User: My starting design is a nanobody against AerA from Streptomycetaceae. How does it sit on the target?

Target: MDNEVRHSVTRIWEDVLRLDDLAAGDNFFELGGHSLSASQVISRIRDSLQVEVSLAAFFEYPTIAELAHFVARQRALAHADGPRREKGEG

Nanobody: QVQLQESGGGLVQAGGSLRLSCAASGSISSLLFMGWYRQAPGKEREFVAAIDFLDDTFYRDSVKGRFTISRDNAKNTVYLQMNSLKPEDTAVYYCAALRREGRRSRIYWGQGTQVTVSS

The predicted pose of the binder on its target:
């Protein structure tokens, strides 16, 4: 599960930033990312992984590993049915 | 090539306010954003707030409505106004700045300032 998401995030970053061979510890901003490229990544994550990511999340989770972990966690929370989701219903 | 100097930390009662400052010096013409992170003992560092070169602001959800980031361009200084402080806001607060360096960018960090909120 986390490996699938990490591979997807890595590919999305490589495509949006036009880079190759990105490592799990590479930082989005240090690679030359900015708010516009982050918006492109957000859109692709939404389309392919069904997770909404805010721009603020890039400041919190700026590496591939950190962002992928966050995305994987959000997917797991979306699969948690019942009363637990009432706080996230909005 | 960027030096960041924080100030304004201290001890305050819950519900109180503090204002942090971070003055940037050195090669600062290429700063893409400045912001604040915090780290409580035994916890991972977490994002608090940032302001980019277009003056757009970004906040951790838990501080929205209580904290306000702003910038004085003439002084190359960023401020974090922290209102309605809670014990969970207790942490060392670090200033961070992202500077464009050619095709890449580099994050610079301050030394940190302690904020302690007593209940």
């Amino acid at each position: 599960m986390d490996n699938e998401v990490r591979h997807s995030v890595t590919r999305i970053w490589e495509d949006v930033l036009r880079l190759d061979d990105l490592a799990a510890g590479d930082n989005f901003f240090e690679l030359g990312g900015h708010s516009l490229s982050a918006s492109q990544v957000i859109s692709r994550i939404r389309d392919s992984l069904q997770v909404e990511v805010s721009l603020a999340a890039f400041f919190e989770y700026p590496t591939i590993a950190e962002l992928a972990h966050f995305v994987a966690r959000q997917r797991a929370l979306a699969h948690a049915d019942g009363p637990r989701r009432e706080k996230g219903e909005g | 090539q960027v030096q960041l100097q924080e100030s304004g930390g201290g001890l305050v009662q819950a519900g109180g306010s503090l204002r942090l400052s971070c003055a940037a010096s050195g090669s600062i013409s290429s700063l893409l954003f400045m912001g604040w992170y915090r780290q409580a003992p035994g916890k991972e560092r977490e994002f608090v707030a940032a302001i980019d070169f277009l003056d757009d602001t970004f906040y951790r959800d838990s501080v929205k409505g209580r904290f306000t980031i702003s910038r004085d361009n003439a002084k190359n200084t960023v401020y974090l106004q922290m209102n309605s402080l809670k014990p969970e806001d207790t942490a060392v607060y670090y200033c961070a700045a992202l500077r464009r360096e050619g095709r890449r960018s580099r994050i610079y960090w301050g030394q940190g300032t302690q904020v302690t909120v007593s209940s």

Reply: All structures and outcomes here are computed predictions, with no experimental confirmation. Numbering runs sequentially along each chain and follows no antibody scheme.

The binder's Phe33, Phe47, Ala50 and Phe58 gather around target Phe59, while its Phe33 and Leu98 rest against target Phe29. In the framework, Tyr37 hydrogen-bonds to the backbone of target Phe59, and Arg60 forms a salt bridge with target Glu60. CDR3 runs alongside target Glu30.

User: Would you classify Phe33Tyr as affinity-enhancing, affinity-reducing or neutral?

Reply: Phe33, in CDR1, lies against target Phe29 and Phe59. The mutation is predicted to be neutral. Tyrosine keeps both contacts and adds a hydrogen bond to the backbone of target Ser35, which may only repay the cost of taking its hydroxyl out of water. The starting design remains the current lead.

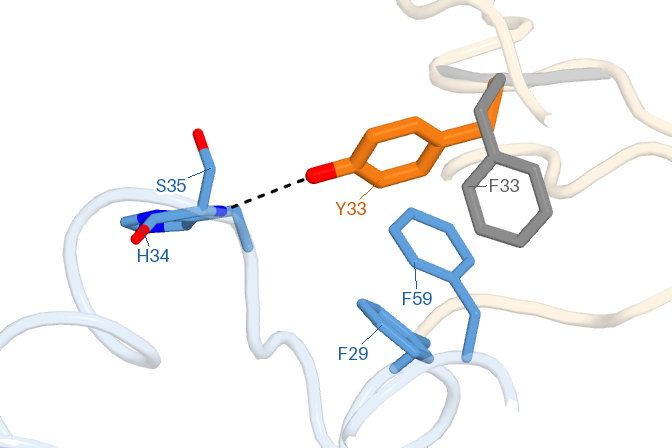
Phe33Tyr, with the old side chain in gray, the new one in orange, and target Phe29, His34, Ser35 and Phe59 in blue. Here and below, any dashes link polar atoms that lie close in one sampled model; some don't hold up in repeat predictions, and the text doesn't count them.

User: If the Arg104Ala variant were made, would it lose grip on the target?

Reply: Arg104, in CDR3, only grazes target Glu30. Yes, the modelled grip loosens. Alanine brushes target Glu30 and Leu31, and binder Ser105 settles against that glutamate, so the contacts do not explain the loss.

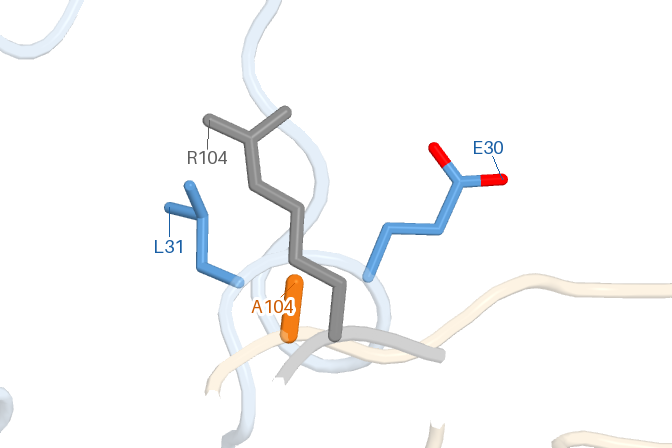
Arg104Ala beside target Glu30 and Leu31.

User: With Ala50Tyr, would the binder hold on more firmly?

Reply: Ala50, in CDR2, sits against target Phe59. No, it is predicted to hold far less firmly. No reliable binding arrangement emerges, probably because a space suited to a methyl group cannot take a phenol ring.

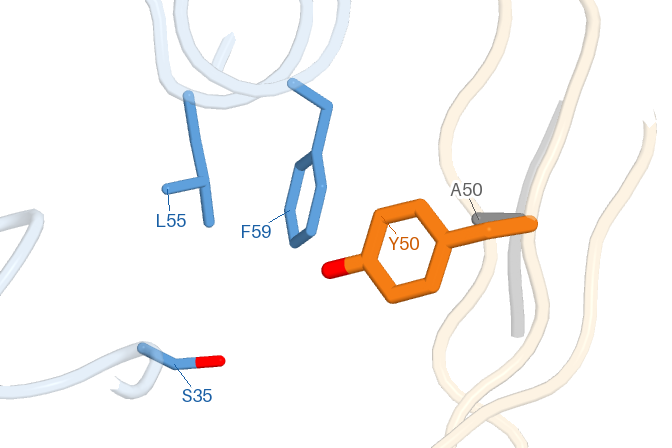
Ala50Tyr with target Ser35, Leu55 and Phe59.

User: Should I prioritize Arg106His when choosing which binders to make?

Reply: Arg106, in CDR3, has no consistent contact with the target. There is no particular reason to, as predicted binding is essentially unchanged. Histidine just reaches target Glu30, which suggests a peripheral role for this side chain.

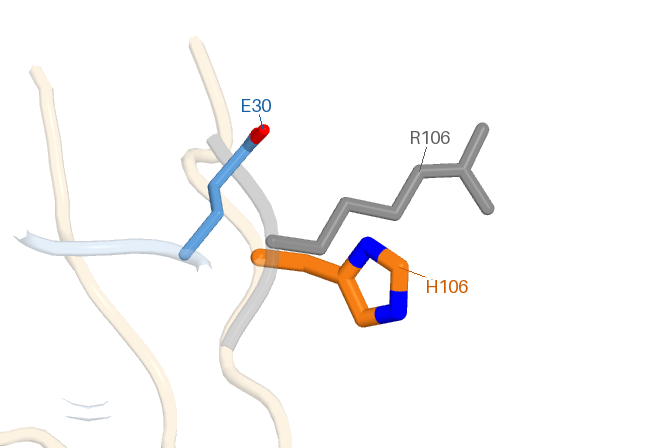
Arg106His near target Glu30.

User: Is Phe58Asp a neutral change as far as binding goes?

Reply: Phe58, in CDR2, covers target Leu55 and Phe59. No, it is predicted to be severely detrimental, and the binder's placement becomes uncertain. Aspartate likely removes hydrophobic packing while putting a charge beside nonpolar side chains.

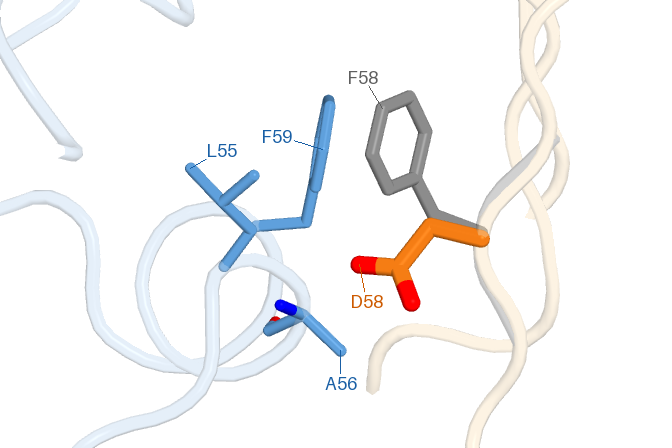
Phe58Asp laid onto the earlier design's pose, with target Leu55, Ala56 and Phe59.

User: How would you classify the effect of Arg103Glu on affinity?

Reply: Arg103, in CDR3, lightly touches target Leu31 and Gly32. The computed effect is neutral. Glutamate still skims target Leu31, and binder Ser105 gains contact with target Glu30. Tolerance of a charge reversal suggests that charge matters little at this position.

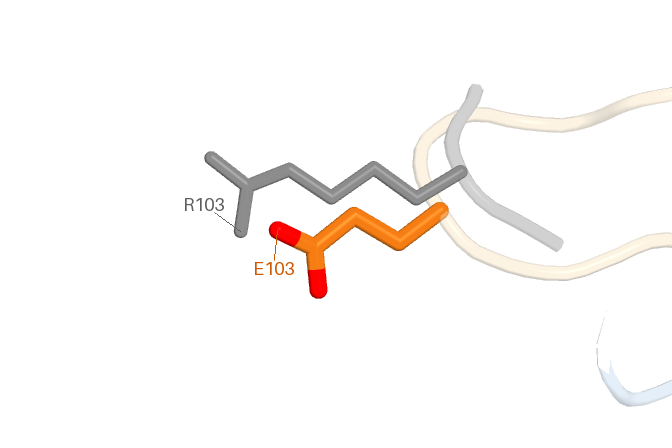
Arg103Glu, with no target residue close enough to be drawn.

User: Would Ile107Leu loosen the binder's grip?

Reply: Ile107, in CDR3, leans on target Glu30. No, the expected grip stays about the same. Leucine keeps that contact, and its matching size and hydrophobicity probably make it an even exchange.

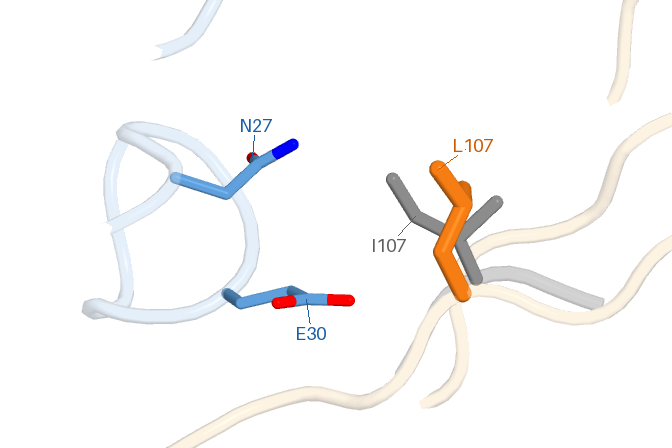
Ile107Leu alongside target Asn27 and Glu30.

User: Would Phe58Glu give a firmer hold?

Reply: This again replaces the binder ring lying over target Leu55 and Phe59. No, the predicted hold is less firm, and the complex has no dependable arrangement. The loss is smaller than with aspartate, perhaps because glutamate's extra methylene offers some nonpolar surface, but neither acid substitutes for the ring.

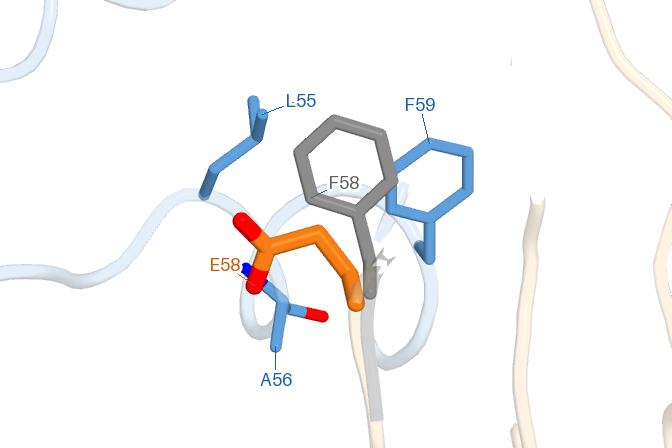
Phe58Glu with target Leu55, Ala56 and Phe59.

User: Does Tyr59Leu deserve priority?

Reply: The binder's Tyr59, in CDR2, makes only glancing contact with target Ala56. Not particularly, since modelled binding hardly changes. Leucine makes the same faint contact, so the aromatic ring seems dispensable for the interface.

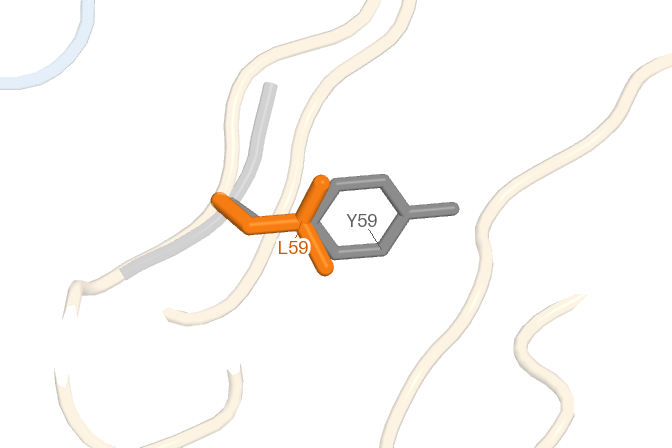
Tyr59Leu on the binder, with no target residue near enough to be shown.

User: Is Ser105Gly neutral for binding?

Reply: Ser105, in CDR3, shares a backbone-to-backbone hydrogen bond with target Glu30. No, it is predicted to be strongly beneficial, and this variant becomes the current lead. Glycine keeps the same bond, so the contacts alone do not explain the gain. It can adopt backbone angles that are unfavorable for serine, which may let the loop make that bond with less strain.

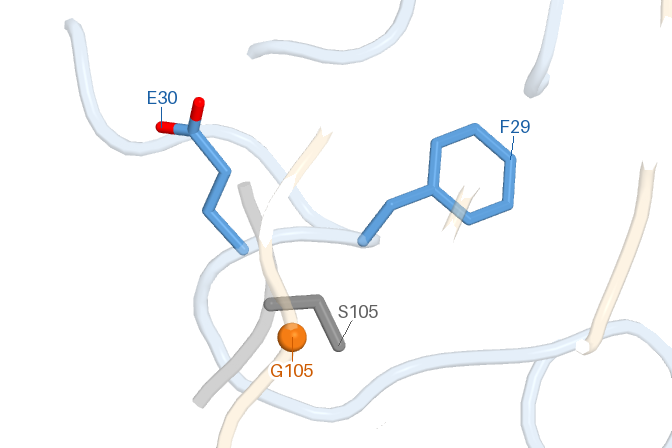
Ser105Gly next to target Phe29 and Glu30.

User: With Gly105 in place, is Phe33Trp affinity-enhancing, affinity-reducing or neutral?

Reply: Binder Phe33 spans target Phe29 and Phe59. The mutation is predicted to enhance affinity, and it joins Ser105Gly in the current lead. Tryptophan meets the same two rings, and its broader face plausibly covers them more fully. That fits the neutral result for tyrosine, which does not enlarge the ring.

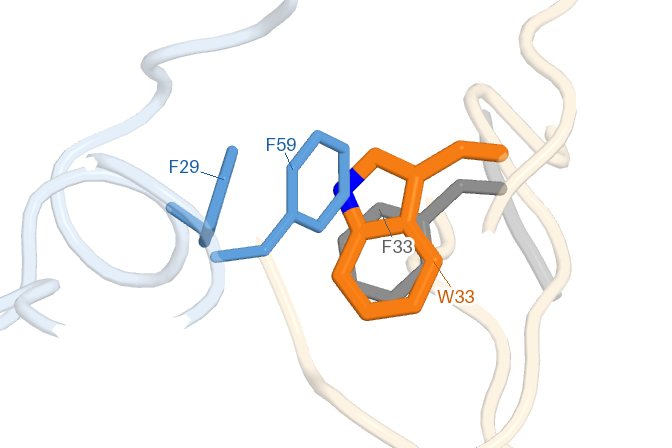
Phe33Trp with target Phe29 and Phe59.

User: Would an Asp52His variant lose grip?

Reply: In the current lead, Asp52 of CDR2 hydrogen-bonds to target Ser35. Yes, the predicted grip loosens sharply. Histidine loses that bond and merely brushes target His34. Elsewhere, binder Phe58 gains contact with target Ser35, while binder Arg104 trades its packing against target Leu31 for a salt bridge with target Asp26. These shifts apparently cannot make up for losing a compact hydrogen-bond acceptor.

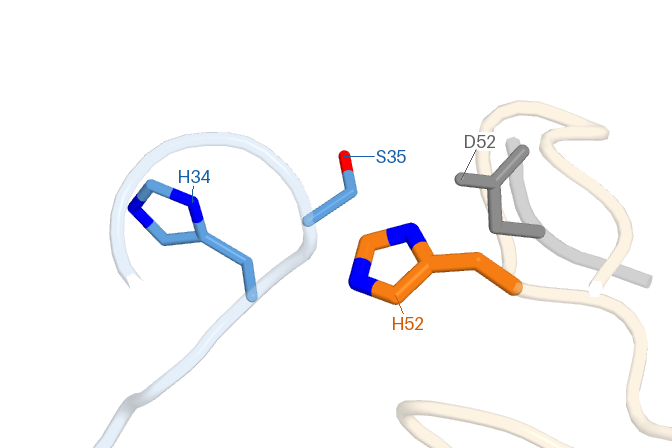
Asp52His near target His34 and Ser35.

User: Would the binder hold more firmly with Ile107Trp?

Reply: In the current lead, binder Ile107 only skims target Asn27 and Phe29. No, the computed hold is much weaker. Tryptophan presses against target Phe29 and Glu30, and binder Tyr37 gains packing against target Phe59, but binder Trp33 loses its packing with target Phe29. The bulky newcomer may be disrupting a more valuable contact.

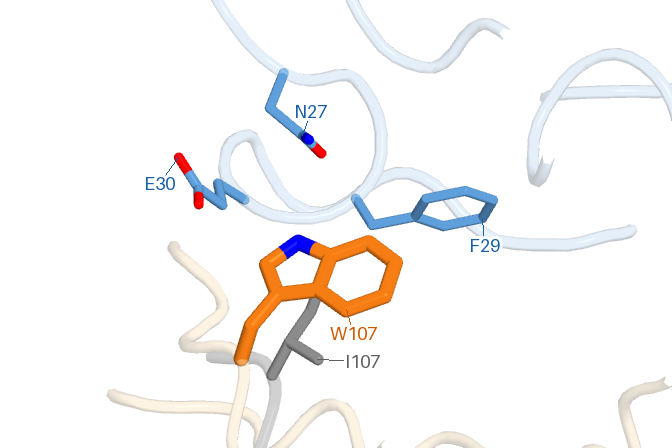
Ile107Trp with target Asn27, Phe29 and Glu30.

User: Should I put Ile107Phe high on my list?

Reply: It replaces the same isoleucine at the edge of target Asn27 and Phe29. No, deprioritize it, as predicted binding falls. Phenylalanine lies against both residues and target Glu30, which binder Arg104 now also rests on. With leucine tolerated earlier and tryptophan more damaging, bulk is the likely problem despite the added contacts.

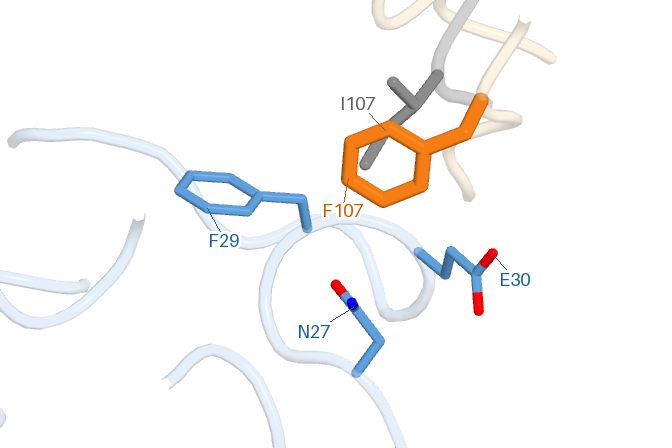
Ile107Phe beside target Asn27, Phe29 and Glu30.

User: Is Phe53Met a neutral change?

Reply: Phe53, in CDR2, grazes target Ser35 and Leu36. Yes, it is neutral in the predictions. Methionine makes no persistent target contact, suggesting that the ring's light touch contributes little here. The current lead keeps phenylalanine.

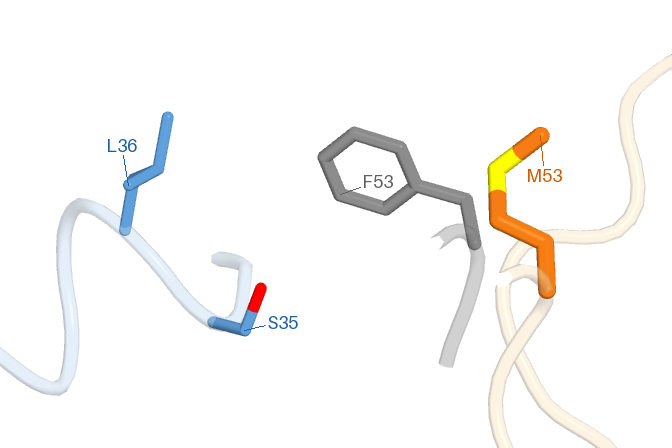
Phe53Met near target Ser35 and Leu36.

User: Which affinity class does Leu98Asn fall into?

Reply: Leu98, in CDR3, rests against target Phe29. The mutation is predicted to be affinity-enhancing and is carried into the current lead. Asparagine only lightly touches target Phe29 and Gly33, so the contacts offer no clear explanation. A smaller, polar side chain may fit better near the target loop, or leave more room for binder Trp33.

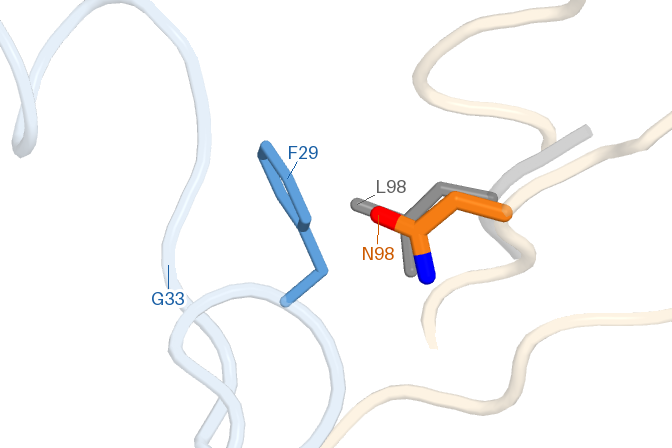
Leu98Asn with target Phe29 and Gly33.

User: From there, would Asn98Met cost the binder any grip?

Reply: Binder Asn98 sits just within reach of target Phe29 and Gly33. Yes, the modelled grip loosens. Methionine restores packing against target Phe29, but binder Glu46 now lies near target Glu60, where like charges may repel. Since leucine and methionine both trail asparagine, a larger hydrophobic side chain seems less suitable here.

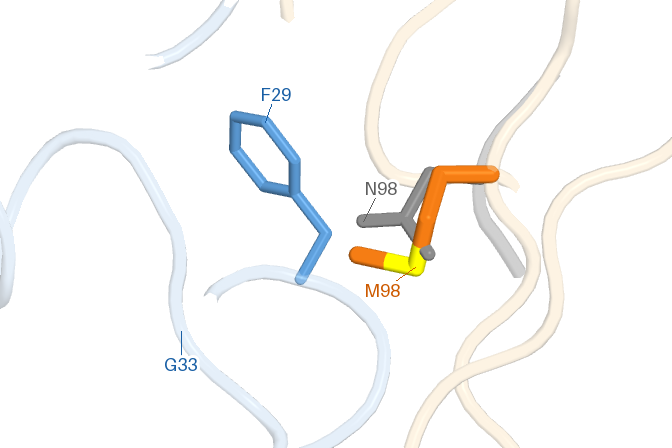
Asn98Met alongside target Phe29 and Gly33.

User: Which design comes out best overall?

Reply: It is Phe33Trp+Leu98Asn+Ser105Gly, which has a confidently modelled interface and is predicted to bind far better than the starting design.

Its sequence: QVQLQESGGGLVQAGGSLRLSCAASGSISSLLWMGWYRQAPGKEREFVAAIDFLDDTFYRDSVKGRFTISRDNAKNTVYLQMNSLKPEDTAVYYCAANRREGRRGRIYWGQGTQVTVSS

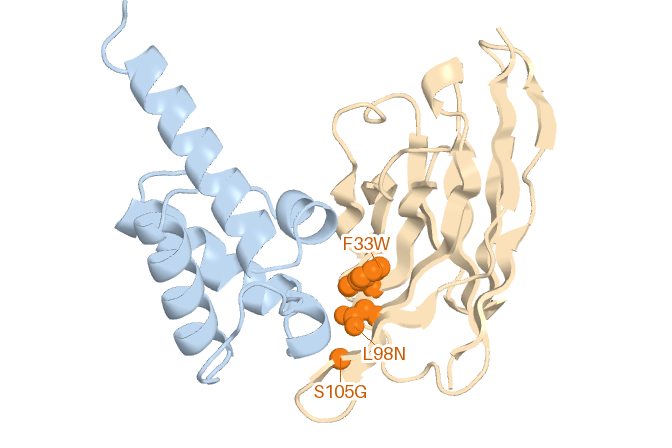
The whole final complex, with the target in pale blue, the binder in pale orange, and Phe33Trp+Leu98Asn+Ser105Gly as orange spheres.

User: What does this target want from a binder?

Reply: The predictions favor a closely fitted, largely aromatic surface around target Phe29 and Phe59. On the binder, that means a broad ring at position 33, preferably tryptophan, a small residue such as alanine at 50, and phenylalanine at 58 over target Leu55, Ala56 and Phe59. Binder Phe47 adds to this patch and Leu54 meets target Leu36, though neither is varied here.

Polar contacts surround that core. The predictions favor keeping binder Asp52 for its bond to target Ser35. Binder Tyr37 and Arg60, also unvaried, retain their links to target Phe59 and Glu60, respectively. In CDR3, the preference is for glycine at 105, bonded to the backbone of target Glu30, along with asparagine at 98, arginine over alanine at 104, and a medium aliphatic side chain at 107. Binder positions 53, 59, 103 and 106 each tolerate the one substitution tried.

For predicted binding, avoid acids at binder position 58, bulky rings at 50 or 107, histidine at 52, and leucine or methionine at 98. Extra contact is not enough to make a mutation favorable, as a larger ring appears to help at 33 and to crowd the interface at 107.